A nanobody against the Pseudoclavibacter lactose phosphotransferase system repressor

The starting design was a nanobody that sat with all three of its CDR loops against the lactose phosphotransferase system repressor of Pseudoclavibacter. Every structure and outcome here came from computational prediction, and none was confirmed by experiment. Residues are numbered sequentially along each chain, without an antibody numbering scheme.

The target, which may be one domain of the protein: MYATERHALILERIAQHGKVAVRELAGDLDVTPETIRRDLDQLELESLVRRVHGGAVGNALGSLAETAVAERQPLNHDAKVRIGETAEGLIPRGFTGSILIDAGTTTAEIAAALVRRPSDELARLQVISNSLPILALLAAHSELTTIAIGGRVRGLTSAAVGPSALAQLAALRPDLAFIGTNGISAEFGLSTPDPDEAAVKSAMCRGARRVVVAVDASKFDQDALTHIAPLSSVDALVTDQPPRAALADALTENDVEAVLA

The starting nanobody: QVQLQESGGGLVQPGGSLRLSCAASGFTFRLYYMRWYRQAPGEEREFVAFIRMTGVKTNYADSVKGRFTISRDNGKNTLYLQMNSLKPEDTAVYFCVAEGLLREESWGQGTQVTVSS

Computed backbone of the complex, before any changes:
């Protein structure tokens, strides 16, 4: 197994479980612990992991940790594509109305799936976003009505935030919102590192008639610094792995249906 | 296409019990909010009970609270209404109603419940 293939597997496990242990990785990948230590040291030099005693953890080590969109794009890509396709499939054929798509690499896959619909279906939709990449994709399809939420654009996420974005969102009642999050947990609900992004995501949850969260399993049981919304504000979760333990119980107690991609 | 088929209606004495079922097909049942409505002769349709997707959260009309229990089995794609302590005022056609994530609404054909001595 090439070092690049091994590094991808290590990052995938961190994305799924939040951490890795040298001993477990060495056993699972049939290499020496020293080989894994060198791998983790290299990944830390690249700012993709943080070393801890006996292993490594992801970039969510602190509540303020945040990864640029470009660096997140390749992580869990296959899962994000499946999640995007599954979430887009929740919109019935022939639906006429409004869809809000949040900024994020997973929600971008929803937009990518949506624009593959036939032109006569796209003509029925008004699609709203605060994401520059998502807006660029949507605007390329002339049958689709695209509504841009503007404001101060964060370079790290290419998302519009701030008082103008909040005012625009407050004036809207979308039929459905697809929301991304950096963490979803039993007690803290939805969370993200940046307060300005949390405010925008919170406004999306309050404004939409239905809220669907789209995340891969690496976000399970994670609390970022800033609360977005409680689980009680969510109608469904689209994800690549079934939630377990306390998160599964909390989703059921809050009437959140988990849909597996 | 949404298909809803109610069953379990019938004639019952006051104070009796009855369990209605609504078999669902043609859609992903577990992603729908479900309701029971009823309509007595010459009257408007009346809300009876509501249940969210996982079945944990429910809501009832005041007239049936404490006597009726709405439930769902997402594995069998079936909605239920357990009706206890039935009164003549409960006599009506009972409708199963499905509401999707995008608020699309579909109605069953209804089942007759008659409560009389």
């Amino acid at each position: 197994m090439y070092a690049t293939e091994r590094h991808a597997l290590i990052l995938e496990r961190i994305a799924q479980h939040g951490k890795v242990a040298v001993r477990e990785l060495a056993g699972d990948l049939d290499v020496t612990p020293e080989t894994i230590r060198r791998d983790l040291d290299q990944l830390e030099l690249e700012s993709l992991v943080r070393r801890v005693h006996g292993g490594a953890v992801g970039n969510a080590l602190g509540s303020l940790a945040e990864t640029a969109v470009a660096e997140r794009q390749p992580l869990n890509h296959d899962a994000k594509v499946r999640i995007g396709e599954t979430a887009e499939g929740l919109i019935p054929r022939g639906f006429t109305g409004s869809i809000l798509i949040d900024a994020g690499t997973t929600t971008a896959e929803i937009a990518a799936a949506l624009v593959r619909r036939p032109s006569d279906e796209l003509a029925r939709l008004q699609v709203i976003s605060n994401s520059l990449p998502i807006l660029a994709l949507l605007a390329a399809h002339s049958e689709l009505t695209t509504i841009a939420i503007g404001g101060r654009v964060r370079g790290l996420t290419s998302a519009a935030v701030g008082p103008s974005a909040l005012a625009q969102l407050a004036a809207l009642r979308p039929d459905l919102a697809f929301i991304g999050t950096n963490g979803i947990s039993a007690e803290f609900g939805l969370s993200t590192p940046d307060p300005d992004e949390a405010a925008v995501k919170s406004a999306m949850c309050r404004g939409a008639r239905r809220v669907v969260v789209a995340v891969d399993a690496s976000k399970f049981d994670q609390d970022a610094l800033t609360h977005i919304a409680p689980l009680s504000s969510v109608d469904a979760l689209v994800t690549d792995q079934p939630p377990r333990a306390a998160l599964a119980d909390a989703l059921t107690e809050n009437d959140v249906e988990a849909v597996l991609a | 296409q949404v298909q809803l088929q109610e069953s379990g209606g019938g004639l019952v004495q006051p104070g009796g019990s009855l369990r209605l079922s609504c078999a669902a097909s043609g859609f992903t049942f577990r992603l729908y909010y479900m309701r029971w409505y009823r309509q007595a002769p010459g009257e408007e349709r009346e809300f009876v009970a509501f249940i969210r997707m996982t079945g944990v959260k429910t809501n009832y009309a005041d007239s049936v609270k404490g006597r009726f229990t709405i439930s769902r089995d997402n594995g069998k794609n079936t909605l239920y209404l357990q009706m206890n302590s039935l009164k003549p005022e409960d006599t009506a056609v009972y409708f199963c109603v499905a509401e999707g994530l995008l608020r699309e609404e579909s109605w069953g054909q209804g089942t007759q419940v008659t409560v009389s001595s």

In the binder's CDR1, Arg30 formed a salt bridge with the target's Glu257, Leu31 lay against Glu257 and Val259, and Tyr33 touched Arg210 and hydrogen-bonded to Asp235. CDR2 gathered around the target's Asp255, with the binder's Arg52 also pairing with Asp235. In CDR3, Glu99 paired with the target's Arg210, Leu101 and Leu102 covered a largely nonpolar patch including Leu90, Pro92, Phe95 and Leu176, and Arg103 stood near the like charges of Arg209 and Arg210.

Each mutant was made from the best design up to that point, the incumbent, and compared with it. All mutations were in the binder.

1. Leu31 to Phe, in CDR1, was predicted to stabilize the complex. The leucine had rested on the target's strand residues Glu257 and Val259. The phenylalanine kept Val259 and reached Thr86, Gly89 and Leu90 on a helix. Glycine leaves room for a flat ring to lie close to a helix backbone, which may explain the fit. The pose shifted as well: the binder's Arg30 gave up Glu257 for a hydrogen bond to the backbone of Leu260, its Tyr33 moved from Arg210 to Glu257, and its Arg52 gained a hydrogen bond to the backbone of Asp255. This mutant became the incumbent.

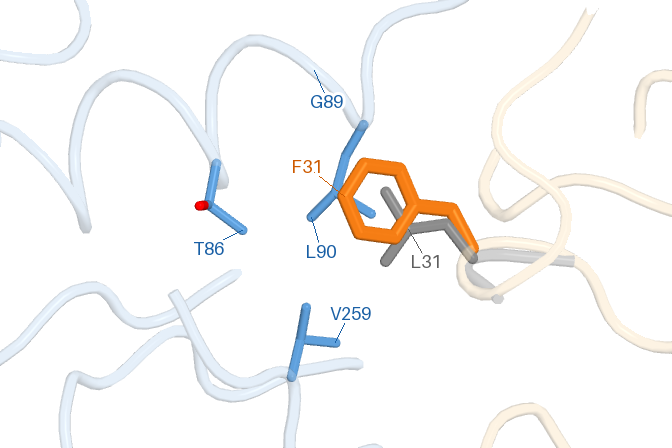
Leu31 to Phe near the target's Thr86, Gly89, Leu90 and Val259, with the old binder laid onto the new pose, the old side chain in gray, the new one in orange and target residues in blue. Dashes in these pictures mark polar contacts in a single prediction; a bond that most other predictions lack is treated as absent in the text.

2. With Lys57 to Leu, in CDR2, the design ranked far lower. The lysine had formed a salt bridge with the target's Asp255, and had both leaned on Thr252 and hydrogen-bonded to its backbone. Leucine only grazed those residues. Shorter and uncharged, it could replace neither polar interaction, and that was probably the cost. Lys57 stayed.

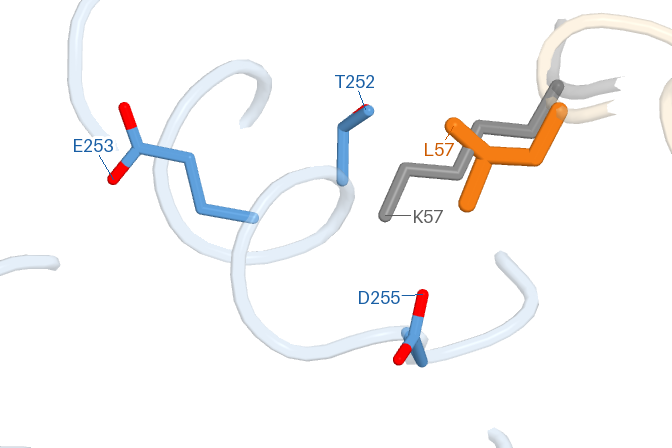
Lys57 to Leu, with the target's Thr252, Glu253 and Asp255.

3. Met53 to Asn, also in CDR2, was predicted to destabilize the complex severely. The methionine had lain against the target's Glu257 while its backbone hydrogen-bonded to that residue. The mutant could not be placed reliably, so there were no new contacts to read. Asparagine has the same backbone groups, which suggests that the long, nonpolar side chain mattered, either for packing or for the shape of the loop. The mutation was dropped.

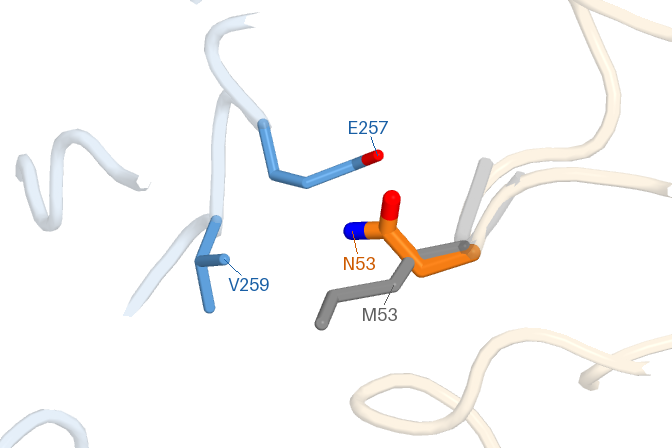
Met53 to Asn, laid onto the earlier design's pose, with the target's Glu257 and Val259.

4. The mutant carrying Tyr33 to Gln, in CDR1, ranked lower. The tyrosine ring had rested against the target's Glu257, whereas glutamine hardly reached it. The smaller, neutral side chain seemed to give up contact surface without offering anything in return, and the incumbent was unchanged.

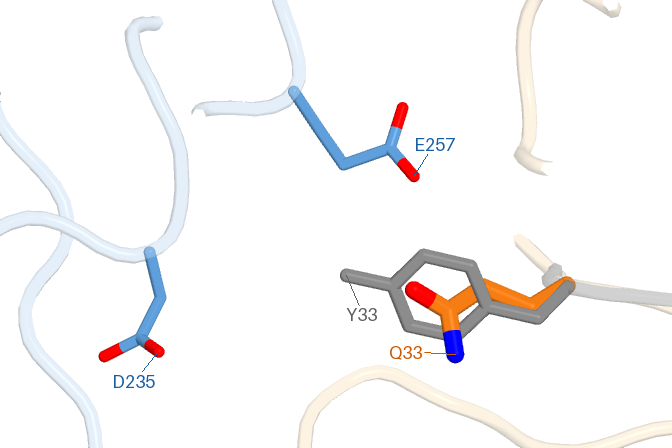
Tyr33 to Gln, with the target's Asp235 and Glu257.

5. Arg30 to Lys in CDR1 and Leu102 to Thr in CDR3, made together, ranked far below the incumbent. Where Arg30 had bonded to the backbone of the target's Leu260, the lysine formed a salt bridge with Glu257. Leu102 had nestled among the target's Pro92, Phe95, Leu176 and Arg210, and the smaller, more polar threonine kept only Pro92 and Phe95. The pose shifted, drawing the binder's Phe31 off Thr86 and Gly89 and onto Glu257, and returning its Tyr33 to Arg210 and Asp235. The new salt bridge evidently did not make up for the losses, though the damage could not be divided between the two mutations. Neither was kept.

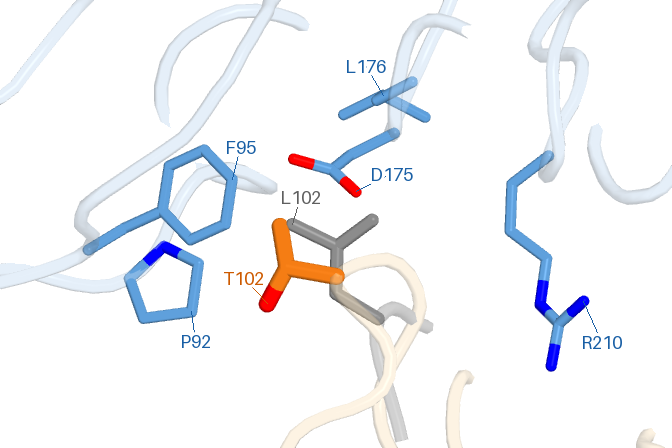
Leu102 to Thr, with the target's Pro92, Phe95, Asp175, Leu176 and Arg210.

6. A large predicted destabilization followed Arg52 to Lys, in CDR2. The arginine had lain against the target's Asp255 and Glu257, forming salt bridges with both and a hydrogen bond to the backbone of Asp255. With lysine, no dependable binding arrangement emerged. The charge was the same, so positive charge alone was apparently not what suited this position, although the contacts could not show why lysine did so poorly. The incumbent stood.

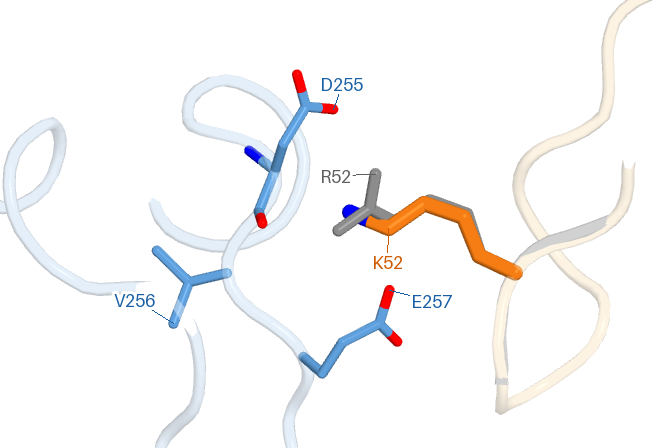
Arg52 to Lys, laid onto the earlier design's pose, with the target's Asp255, Val256 and Glu257.

7. Arg30 to Gln in CDR1, combined with Glu104 to Tyr in CDR3, ranked much lower. In the incumbent, Arg30 bonded to the backbone of the target's Leu260 and Glu104 touched Pro92. The mutant's position on the target was too uncertain to interpret. A shorter side chain at 30 or a bulky ring at 104 might have been responsible, and both mutations were discarded.

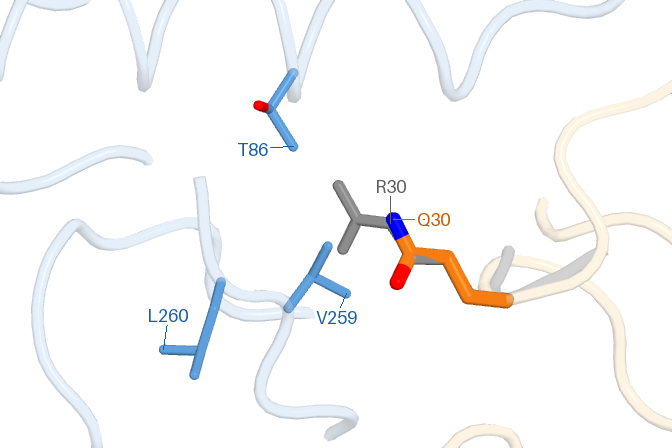
Arg30 to Gln, laid onto the earlier design's pose, with the target's Thr86, Val259 and Leu260.

8. Tyr32 to Asp, in CDR1, was predicted to destabilize the complex greatly. The tyrosine had only brushed the target's Pro92, yet without it the nanobody found no convincing placement. So faint a contact did not explain the result. The ring may have supported the binder's own loops, or a new negative charge may have been unwelcome near an acidic part of the target. Tyr32 was retained.

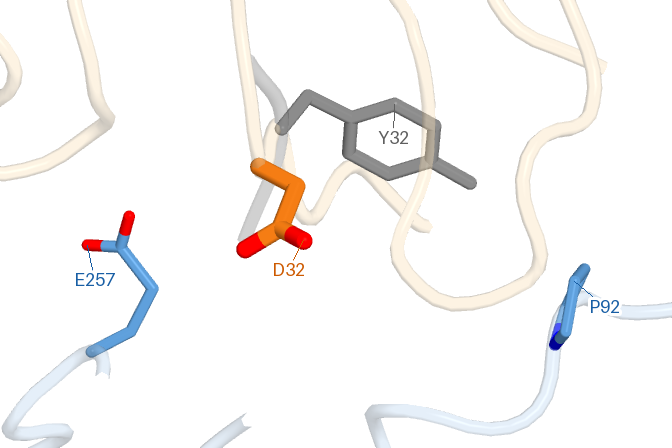
Tyr32 to Asp, laid onto the earlier design's pose, with the target's Pro92 and Glu257.

9. Leu102 to Ala, this time the only mutation, ranked lower. Like threonine before it, alanine still touched the target's Pro92 and Phe95 but lost Leu176 and Arg210. The pose again shifted: the binder's Phe31 left Thr86 and Gly89 for Glu257, and its Arg30 traded Leu260 for a salt bridge with Glu257. The leucine's bulk therefore seemed both to fill its own patch and to help hold CDR1 against the helix. Leu102 remained.

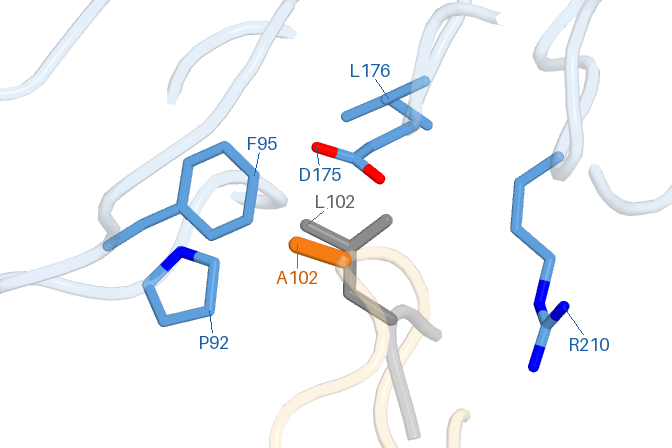
Leu102 to Ala, with the target's Pro92, Phe95, Asp175, Leu176 and Arg210.

10. Arg103 to Trp, in CDR3, sent the design far down the ranking. The arginine had lain against the target's Arg210 despite their like charges. Tryptophan removed that apparent repulsion and spread over Asp175, Arg209 and Arg210. But the pose moved, the binder's Phe31 lost Thr86 and Gly89, and its Arg30 lost the bond to Leu260, with both settling on Glu257. Accommodating the large ring may have cost more at CDR1 than it gained locally. The mutation was not carried forward.

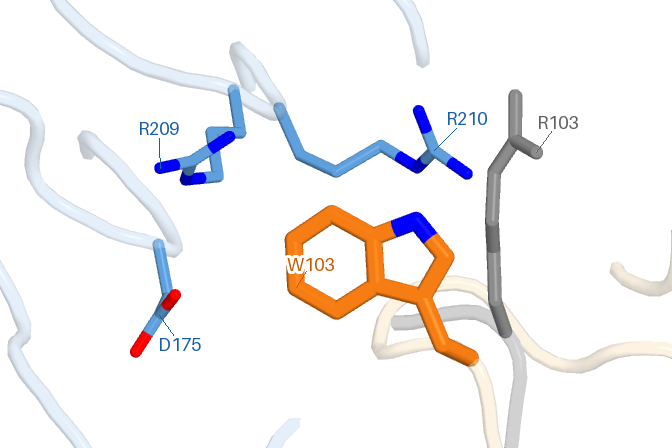
Arg103 to Trp, with the target's Asp175, Arg209 and Arg210.

11. Val56 to Gln, in CDR2, left the ranking essentially unchanged. Valine had made only glancing contact with the target's Thr252, and the longer glutamine hydrogen-bonded to Glu257. Such a bond may gain little when both partners could bond to water instead. The incumbent kept its valine.

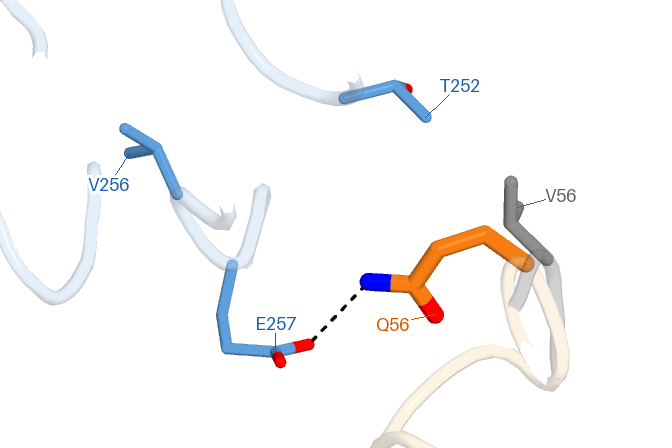
Val56 to Gln, with the target's Thr252, Val256 and Glu257.

12. Pairing Arg30 to Ser with Arg52 to Lys was predicted to be strongly destabilizing. The binder's Arg30 had bonded to the backbone of Leu260 and its Arg52 had bridged Asp255 and Glu257, but the mutant gave no trustworthy model of the complex. Lys52 had done the same on its own, so little could be learned about the serine. Both mutations were set aside.

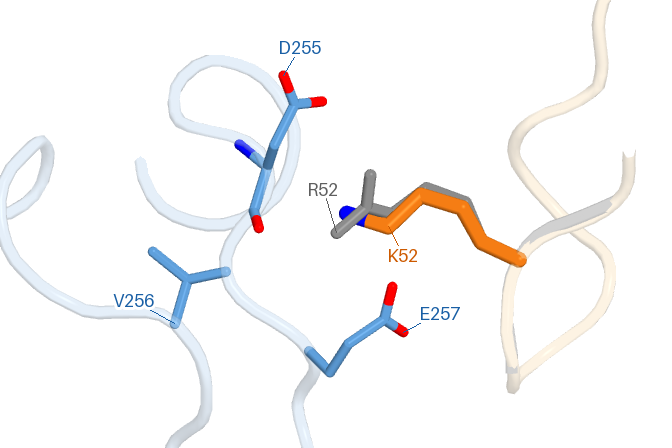
Arg52 to Lys, laid onto the earlier design's pose, with the target's Asp255, Val256 and Glu257.

13. Tyr33 to Arg, in CDR1, ranked higher. Arginine preserved the tyrosine's packing against the target's Glu257 and added a salt bridge to it, while the binder's Leu101 gained contact with Leu90. Taken with the glutamine mutant, this suggested that position 33 needed enough reach to meet Glu257 and benefited from a complementary charge. The mutant took over as the incumbent.

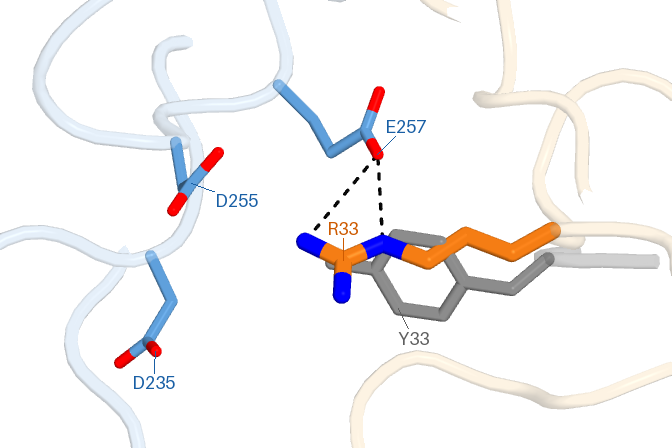
Tyr33 to Arg, with the target's Asp235, Asp255 and Glu257.

14. Arg52 to Asn and Thr54 to Ser, both in CDR2, were together predicted to stabilize the complex. Arg52 had been making salt bridges with the target's Asp255 and Glu257 and hydrogen bonds to the backbones of Thr252 and Val256. Asparagine merely packed against Glu257. Serine, like threonine, scarcely met Glu257 and Ala258, and the binder's Lys57 gained packing on Thr252. These contacts did not readily explain an improvement. With Arg33 now at Glu257, a compact neutral residue may have eased the crowding of positive charges, but neither mutation was tested alone. Both entered the incumbent.

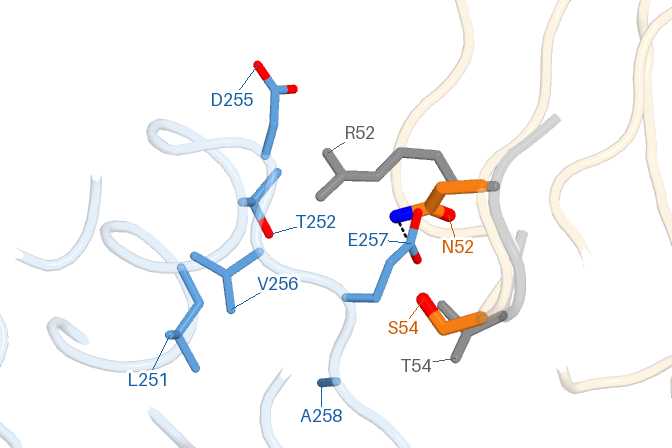
Arg52 to Asn and Thr54 to Ser, with the target's Leu251, Thr252, Asp255, Val256, Glu257 and Ala258.

15. Phe31 to Lys, in CDR1, ranked far lower. The ring had covered the target's Thr86, Gly89, Leu90 and Val259. Lysine hydrogen-bonded to the backbone of Thr86 and still touched Leu90, but lost the rest of that packing. A narrow, charged side chain was probably a poor substitute on this largely nonpolar surface, and Phe31 stayed.

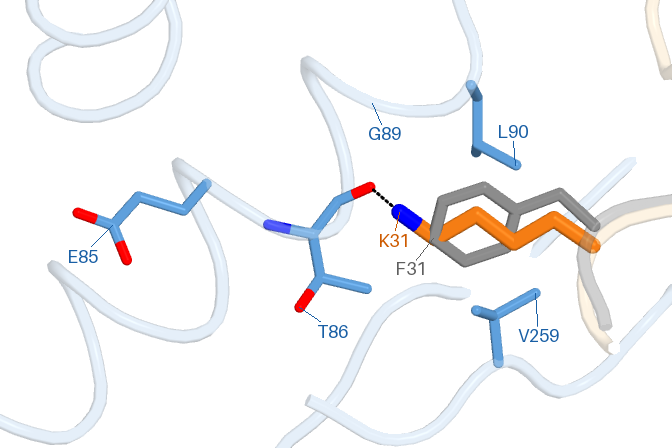
Phe31 to Lys, with the target's Glu85, Thr86, Gly89, Leu90 and Val259.

The best design overall was thus mutant 14, carrying Leu31 to Phe, Tyr33 to Arg, Arg52 to Asn and Thr54 to Ser. It ranked far above the start, and its interface was predicted with confidence.

The final nanobody: QVQLQESGGGLVQPGGSLRLSCAASGFTFRFYRMRWYRQAPGEEREFVAFINMSGVKTNYADSVKGRFTISRDNGKNTLYLQMNSLKPEDTAVYFCVAEGLLREESWGQGTQVTVSS

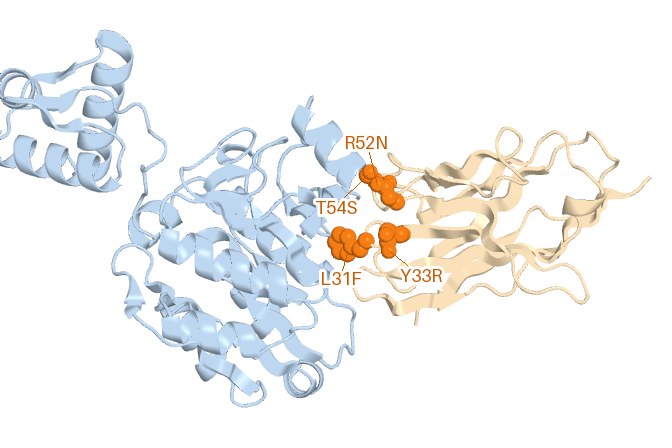
The whole final complex, with the target in pale blue, the binder in pale orange and the side chains that differ from the start as orange spheres.

What the predictions favored against this target was, first, nonpolar bulk in two places: an aromatic ring at binder position 31, across the target's Thr86, Gly89, Leu90 and Val259, and a leucine at 102, against Pro92, Phe95, Leu176 and Arg210. Beside them, the binder's Leu101 rested on Leu90 and bonded through its backbone to Arg210. Its Arg30 held the backbone of Leu260, though it was never mutated alone.

Along the target's acidic edge, the predictions favored lysine at 57 for Asp255, methionine at 53 against Glu257, and arginine at 33, which still packed on Glu257 in the final model although the salt bridge no longer appeared. With Arg33 present, asparagine at 52 and serine at 54 were preferred as a pair, while position 56 accepted either valine or glutamine.

The predictions argued against lysine at 31 or 52, aspartate at 32, glutamine at 33, asparagine at 53, leucine at 57, a small residue at 102 and tryptophan at 103. More broadly, they disfavored gaining a local contact at the price of pulling the binder's Phe31 away from the target's helix.